The target is a DUF6922 domain-containing protein from Cytophagales: MMLKLRRPLFWDIKESDIEKVIAESPEWVIPRVFDYGTLADIREVINLYGEEKTKEMLSRNKMKPLVRSMAYLFLQFDPEKRYAS

The starting binder is a nanobody: QVQLQESGGGLVQAGGSLRLSCAASGSIDDGYTVGWYRQAPGKQRELVAHSLYERYTEYADSVKGRFTISRDNAKNTVYLQMNSLKPEDTAVYYCNAKRPLYGGGYYDYWGQGTQVTVSS

Modelled complex:
């Protein structure tokens, strides 16, 4: 079965559940990929869910510093205005 | 560096209940996978329960319906509520936290363990 995102990102999920988690739990998947994924992984997760859903999911909680940097880099999304100056 | 300290173990009669607690010295945010493992004499350490996020919790078949894992991020504490205990649940119980690594994979943090003994 071909997964839409790389398996090493999902080491804590039973293999048979990974596809369901990706489909049903973007609120967990998106921040995890932005925090721990490679640059290619971040592109893939944006392609998979779309920019608007990705911004929505990232906005649910205060972003960690790395996640904030990646959101700015990939989406020009800077709700805390860290990079406006 | 996260340090984990278990408490709440002890001797209990079959059918009884115990609640294990695991205090963490550092912040364990939602990115960490938290869990409980156990090891009986002569056996390999086995997963009892682990939790990634509210909608994904996994239990060993032998404890389903009897044990409940939970976490209180404000207190940096993970719990295992153990009901309807059986002699077969006798083991050292270990708290575990797994920190995700960049690019995939994880780093383990383990507690020292707490003994649970269930008498018949």
């Amino acid at each position: 079965m071909m997964l839409k995102l790389r398996r090493p990102l999902f080491w804590d999920i039973k293999e048979s559940d990974i596809e369901k988690v990706i489909a049903e739990s973007p609120e967990w998947v998106i921040p995890r990929v932005f925090d721990y994924g490679t640059l290619a992984d971040i592109r893939e997760v944006i392609n998979l869910y779309g920019e608007e859903k990705t911004k929505e999911m990232l906005s649910r909680n205060k972003m960690k510093p790395l996640v904030r940097s990646m959101a700015y880099l990939f989406l020009q999304f800077d709700p805390e205005k860290r990079y406006a100056s | 560096q996260v340090q984990l300290q278990e408490s709440g173990g002890g001797l209990v009669q079959a059918g009884g209940s115990l609640r294990l607690s695991c205090a963490a010295s550092g912040s364990i945010d939602d990115g960490y996978t938290v869990g409980w493992y156990r090891q009986a004499p002569g056996k390999q350490r086995e997963l009892v329960a682990h939790s990634l996020y509210e909608r994904y919790t996994e239990y060993a078949d032998s404890v389903k319906g009897r044990f409940t894992i939970s976490r209180d991020n404000a207190k940096n504490t993970v719990y295992l509520q153990m009901n309807s205990l059986k002699p077969e649940d006798t083991a050292v119980y270990y708290c575990n936290a797994k920190r995700p690594l960049y690019g995939g994979g994880y780093y383990d943090y383990w507690g020292q363990g707490t003994q649970v003994t269930v008498s018949s």

The site combines loop residues of the target, including Trp11 and Asp12, with helical ones such as Val21, Trp28 and Tyr36. The binder's CDR1 meets Trp11, Asp12 and Lys64, its CDR2 covers residues from Asp12 to Trp28, and its CDR3 lies against Trp11 and Tyr36. Numbering runs sequentially along each chain and follows no antibody scheme.

All the complexes are models, and every outcome is a prediction drawn from them, not a measurement. Each change is made on the best design so far, called the reference, and compared with it.

## Trial 1: L52I

Leu52 in CDR2 rests against the target's Asp12, Ile13 and Trp28. With L52I, predicted affinity increases, and the variant becomes the reference. Isoleucine keeps the same partners, while binder Tyr53 now reaches target Val21. The β-branched side chain may seat the loop better, even though binder Glu58 comes close to the target's similarly charged Asp17.

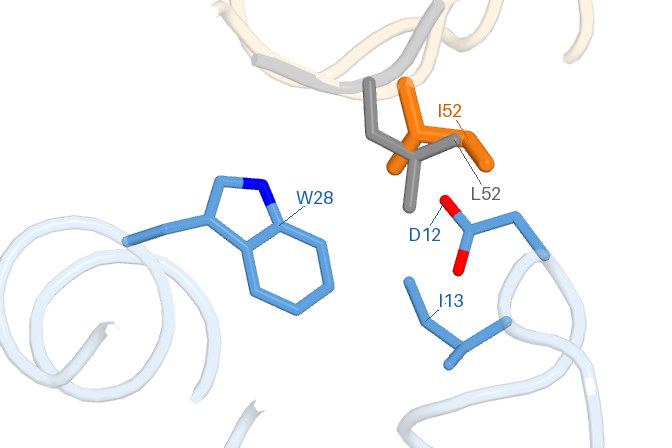
L52I, with the old side chain in gray, the new one in orange, and target Asp12, Ile13 and Trp28 in blue. These views use one predicted model apiece and draw its polar contacts as dashes; only those that persist from model to model count as bonds in the text.

## Trial 2: T33Y

Thr33 in CDR1 touches target Trp11 and Asp12 and hydrogen-bonds to the latter. T33Y makes computed binding go down sharply. The variant cannot be placed reliably, but a phenol ring is probably too large here, with its hydroxyl too far out to replace threonine's.

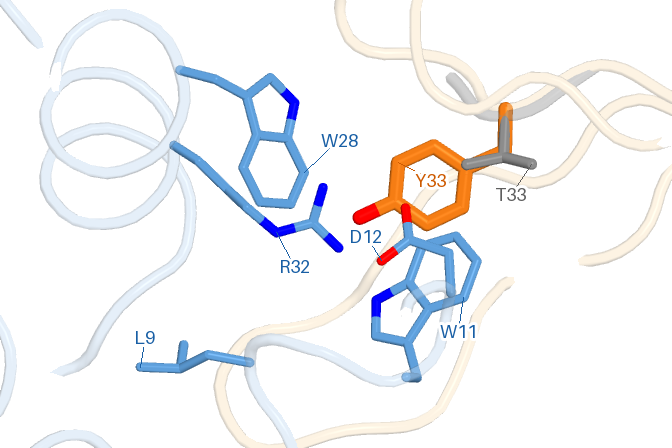
T33Y laid onto the reference pose, near target Trp11, Asp12, Trp28 and Arg32.

## Trial 3: Y53R

Y53R replaces a CDR2 ring that lies against target Val21, Ser25 and Trp28 and hydrogen-bonds to Ser25. The predicted effect is strongly negative. Arginine loses those contacts and sits near the target's positive Lys64, while binder Arg55 and Gly105 each lose a hydrogen bond. Lost packing and charge repulsion may both contribute.

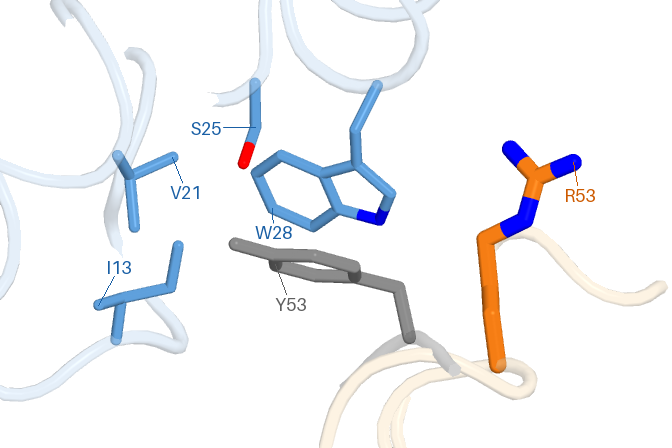
Y53R with target Ile13, Val21, Ser25 and Trp28.

## Trial 4: K98I

Lys98 in CDR3 leans on target Trp11. K98I is expected to reduce affinity greatly, and no dependable complex emerges. Lysine can lay its long chain and charged tip along an indole, which a short, branched hydrocarbon presumably cannot imitate.

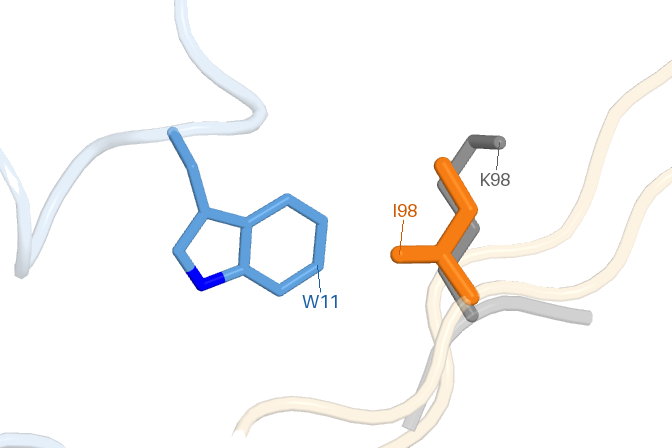
K98I beside target Trp11.

## Trial 5: G104K

Gly104 in CDR3 only grazes target Pro8, Leu9, Trp11 and Tyr36. With G104K, predicted affinity decreases steeply. The lysine finds no lasting partner, binder Gly103 loses its backbone hydrogen bond to target Arg6, and binder Tyr53 leaves Val21. The loop may need glycine's small size or backbone freedom.

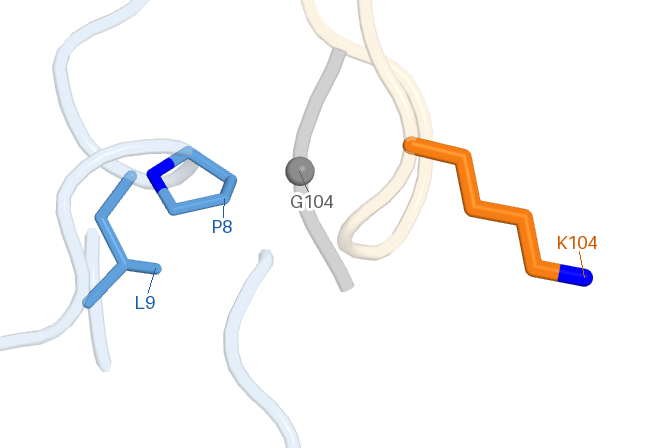
G104K near target Pro8 and Leu9.

## Trial 6: Y106S

Y106S removes a CDR3 ring that contacts target Trp11. Computed binding goes far down, and the binder's position becomes uncertain. Serine retains a hydroxyl, so the likely loss is the aromatic surface against the indole.

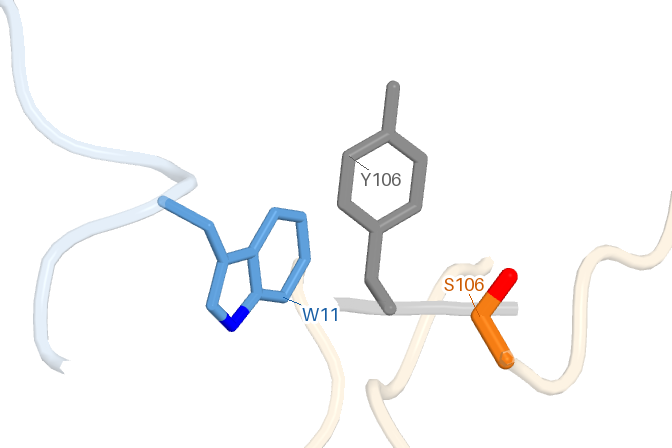
Y106S beside target Trp11.

## Trial 7: P100Y

Pro100 in CDR3 nestles against target Trp11 and Tyr36. The predicted effect of P100Y is heavily negative. There is no trustworthy arrangement to inspect, but tyrosine may crowd the two target rings while giving up proline's restraint on the backbone.

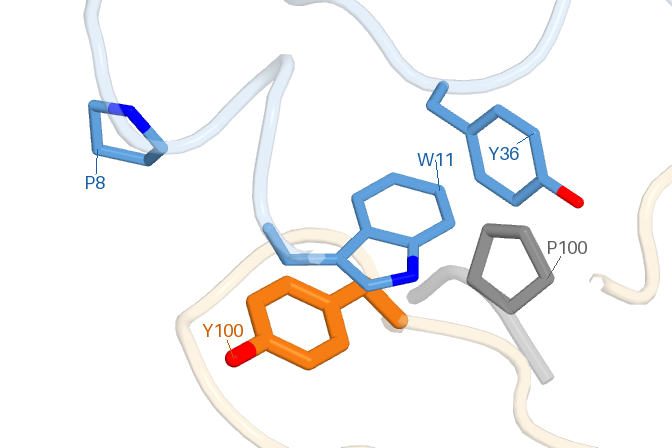
P100Y with target Pro8, Trp11 and Tyr36.

## Trial 8: P100A

P100A puts a small side chain where proline meets the same two rings. Predicted affinity again decreases by a wide margin. Alanine still touches both, but binder Tyr102 leaves target Thr38, and binder Gly103 loses its hydrogen bonds to Arg6 and Tyr36. Binder Arg99 gains a salt bridge to target Asp35, though it also approaches the positive Lys64. These shifts suggest that proline shapes the loop for its neighbors.

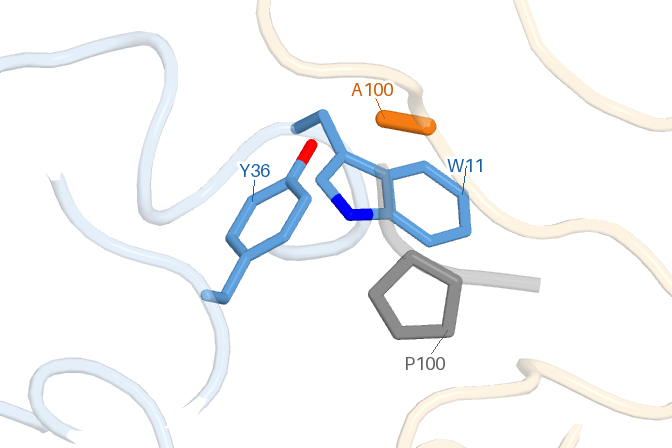
P100A with target Trp11 and Tyr36.

## Trial 9: Y56V

Tyr56 in CDR2 lies across target Ile13, Asp17 and Val21, hydrogen-bonding to Asp17 and the Lys14 backbone. Y56V is expected to reduce affinity severely. The complex is poorly defined, probably because valine lacks both the ring's reach and its hydroxyl.

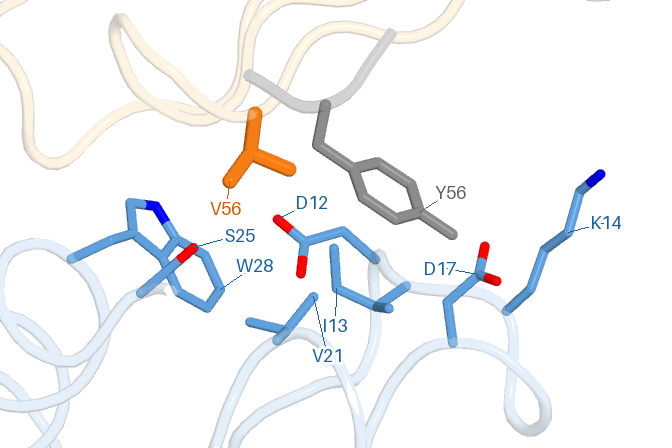
Y56V among target residues including Ile13, Lys14, Asp17 and Val21.

## Trial 10: K98W

K98W exchanges the binder lysine on target Trp11 for an indole. Computed binding goes down drastically, with no convincing placement of the binder. Taken with K98I, this suggests that hydrophobicity cannot substitute for lysine's slender shape or charge.

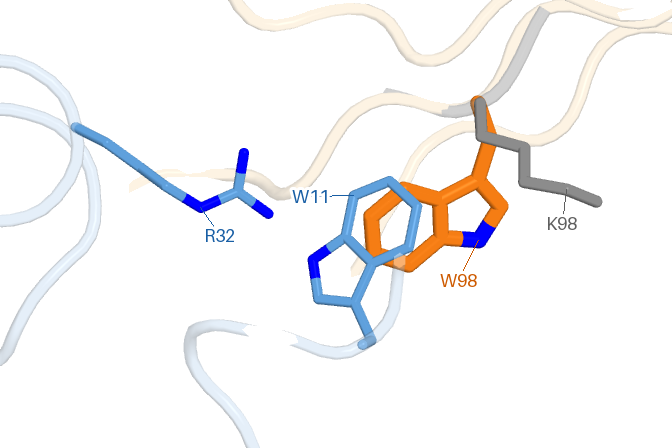
K98W laid onto the reference pose, near target Trp11 and Arg32.

## Trial 11: P100K

P100K swaps the binder proline against target Trp11 and Tyr36 for a flexible, charged chain. Predicted affinity decreases greatly. Lysine keeps only Trp11, binder Thr33 stops packing against Trp11 and Asp12, and binder Gly103 loses its bond to Arg6. All three replacements are consistent with a need for proline's compact, rigid ring.

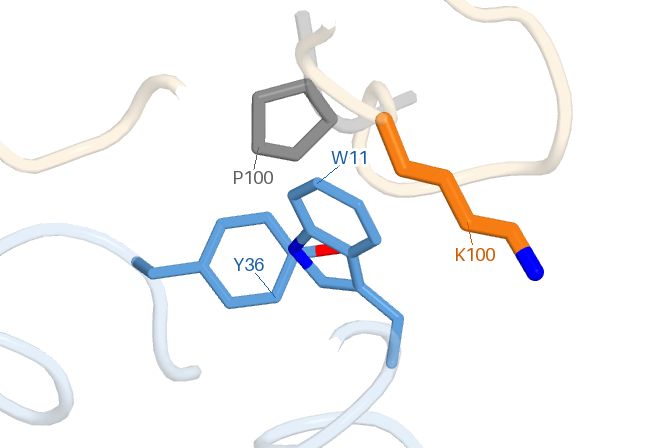
P100K with target Trp11 and Tyr36, the reference binder laid onto the new pose.

## Trial 12: G104D

G104D adds a carboxylate where the CDR3 glycine skims target Pro8, Leu9, Trp11 and Tyr36. The predicted effect is negative, though less so than with lysine. Aspartate just brushes Pro8, binder Gly105 loses its backbone hydrogen bonds to Pro8 and Trp11, and binder Tyr53 slips off Val21. Since either charge disturbs nearby backbone bonds, the trouble may be having a side chain at all.

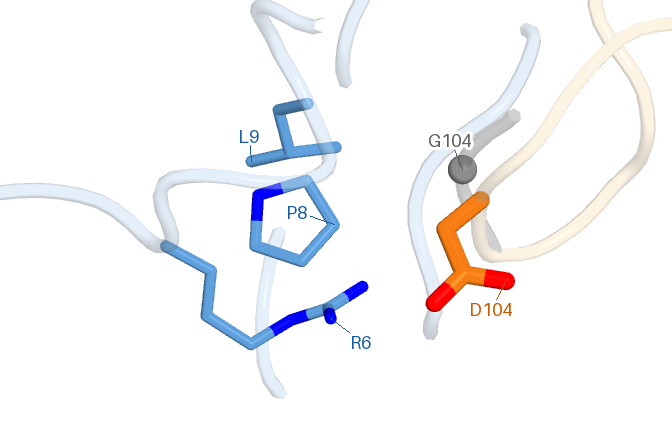
G104D near target Arg6, Pro8 and Leu9.

## Trial 13: I52V

I52V trims one carbon from the binder isoleucine that meets target Asp12, Ile13 and Trp28. The change is expected to enhance affinity, and this variant becomes the reference. Valine touches the same residues, so the contacts do not explain the gain. A smaller branched side chain may simply fit more easily.

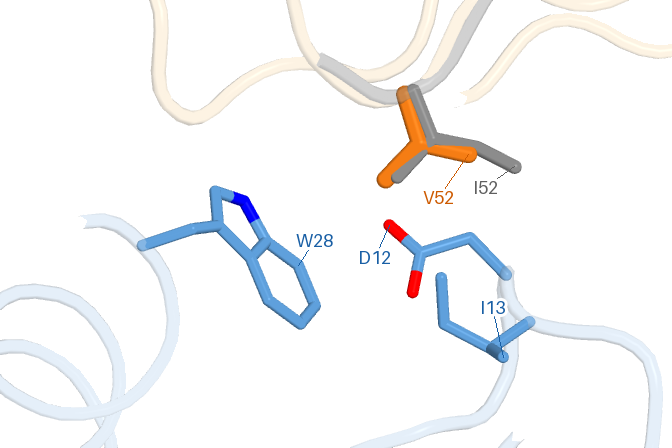
I52V with target Asp12, Ile13 and Trp28.

## Trial 14: Y53F

Y53F removes the hydroxyl from binder Tyr53, which hydrogen-bonds to target Ser25 and also touches Val21 and Trp28. Computed binding is essentially unchanged, and the reference keeps tyrosine. Phenylalanine preserves the packing without the hydrogen bond, so the ring seems to be what matters.

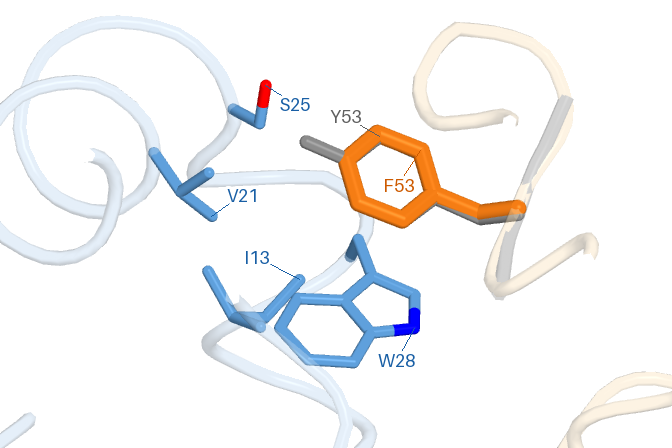
Y53F with target Ile13, Val21, Ser25 and Trp28.

## Trial 15: T33H

T33H places an imidazole where binder Thr33 contacts target Trp11 and bonds to Asp12. Predicted affinity decreases sharply, and the binding geometry is unresolved. Histidine can donate a hydrogen bond, as tyrosine can, so bulk is the likelier problem for both.

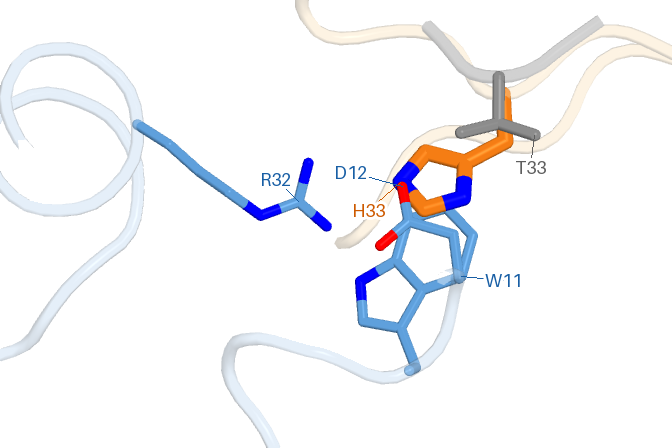
T33H laid onto the reference pose, near target Trp11, Asp12 and Arg32.

## Trial 16: V52H

Binder Val52 sits against target Asp12, Ile13 and Trp28. With V52H, computed binding goes down steeply, leaving no credible model of the contacts. A flat, polar ring probably fits badly in a spot that accommodates leucine, isoleucine and valine.

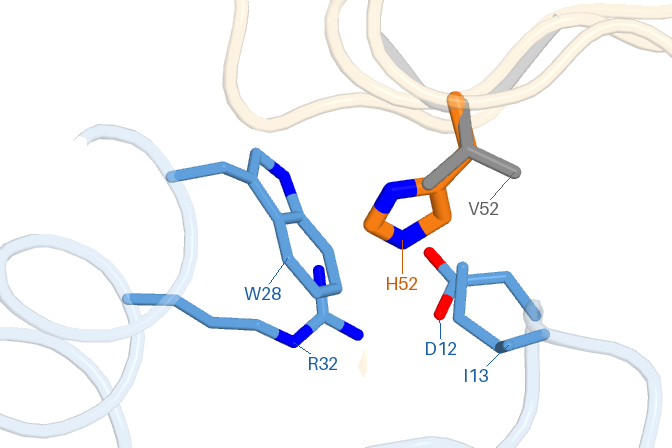
V52H laid onto the reference pose, near target Asp12, Ile13, Trp28 and Arg32.

## Trial 17: Y56R

Y56R brings a positive charge to where binder Tyr56 meets target Ile13, Lys14, Asp17 and Val21. The predicted effect is strongly negative, and the binder has no well-defined position. Arginine could in principle pair with Asp17, but like valine it apparently cannot reproduce tyrosine's combined packing and hydrogen bonding.

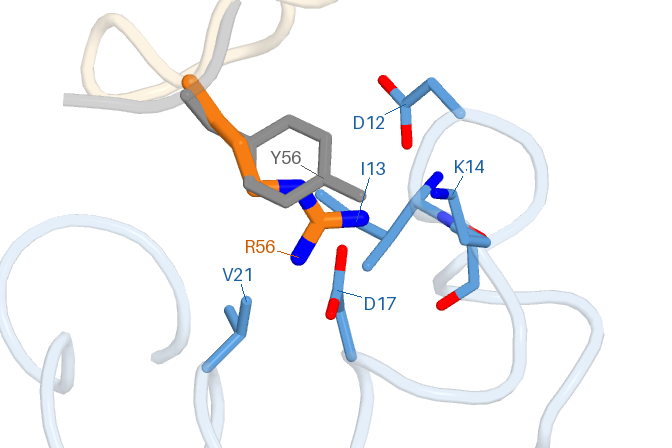
Y56R with target Asp12, Ile13, Lys14, Asp17 and Val21.

## What this target wants

The best design comes from trial 13. It differs from the start only by L52V, with higher predicted affinity and a confidently modeled interface.

Its sequence is: QVQLQESGGGLVQAGGSLRLSCAASGSIDDGYTVGWYRQAPGKQRELVAHSVYERYTEYADSVKGRFTISRDNAKNTVYLQMNSLKPEDTAVYYCNAKRPLYGGGYYDYWGQGTQVTVSS

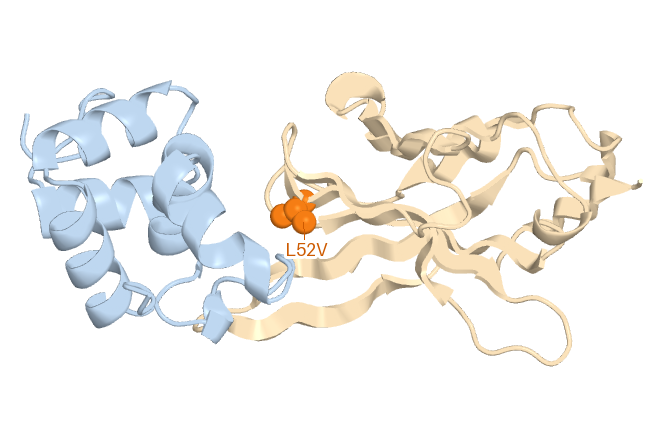
The final complex, with the target in pale blue, the binder in pale orange and the L52V side chain as orange spheres.

The predictions favor a binder that holds two neighboring patches. Around target Trp11, they favor a small Thr33 that bonds to Asp12, a long Lys98, a rigid Pro100 and an aromatic Tyr106. Position 104 does best as glycine, probably because it lets the flanking CDR3 backbone bond to target Arg6, Pro8, Trp11 and Tyr36.

On the patch formed by target Ile13, Val21 and Trp28, they favor a compact aliphatic residue at binder position 52, with valine ahead of isoleucine and isoleucine ahead of leucine. Position 53 takes either tyrosine or phenylalanine, and position 56 does best with tyrosine, which both packs and hydrogen-bonds. Binder Asp29 and Arg55 form salt bridges with target Lys64 and Glu27, respectively, though no trial tests them.

The predictions argue against rings at 33, 52 or 98, arginine or small residues in place of the interface tyrosines, and replacing Pro100 or Gly104. The only gains in computed binding come from small adjustments to the shape of a side chain already in contact.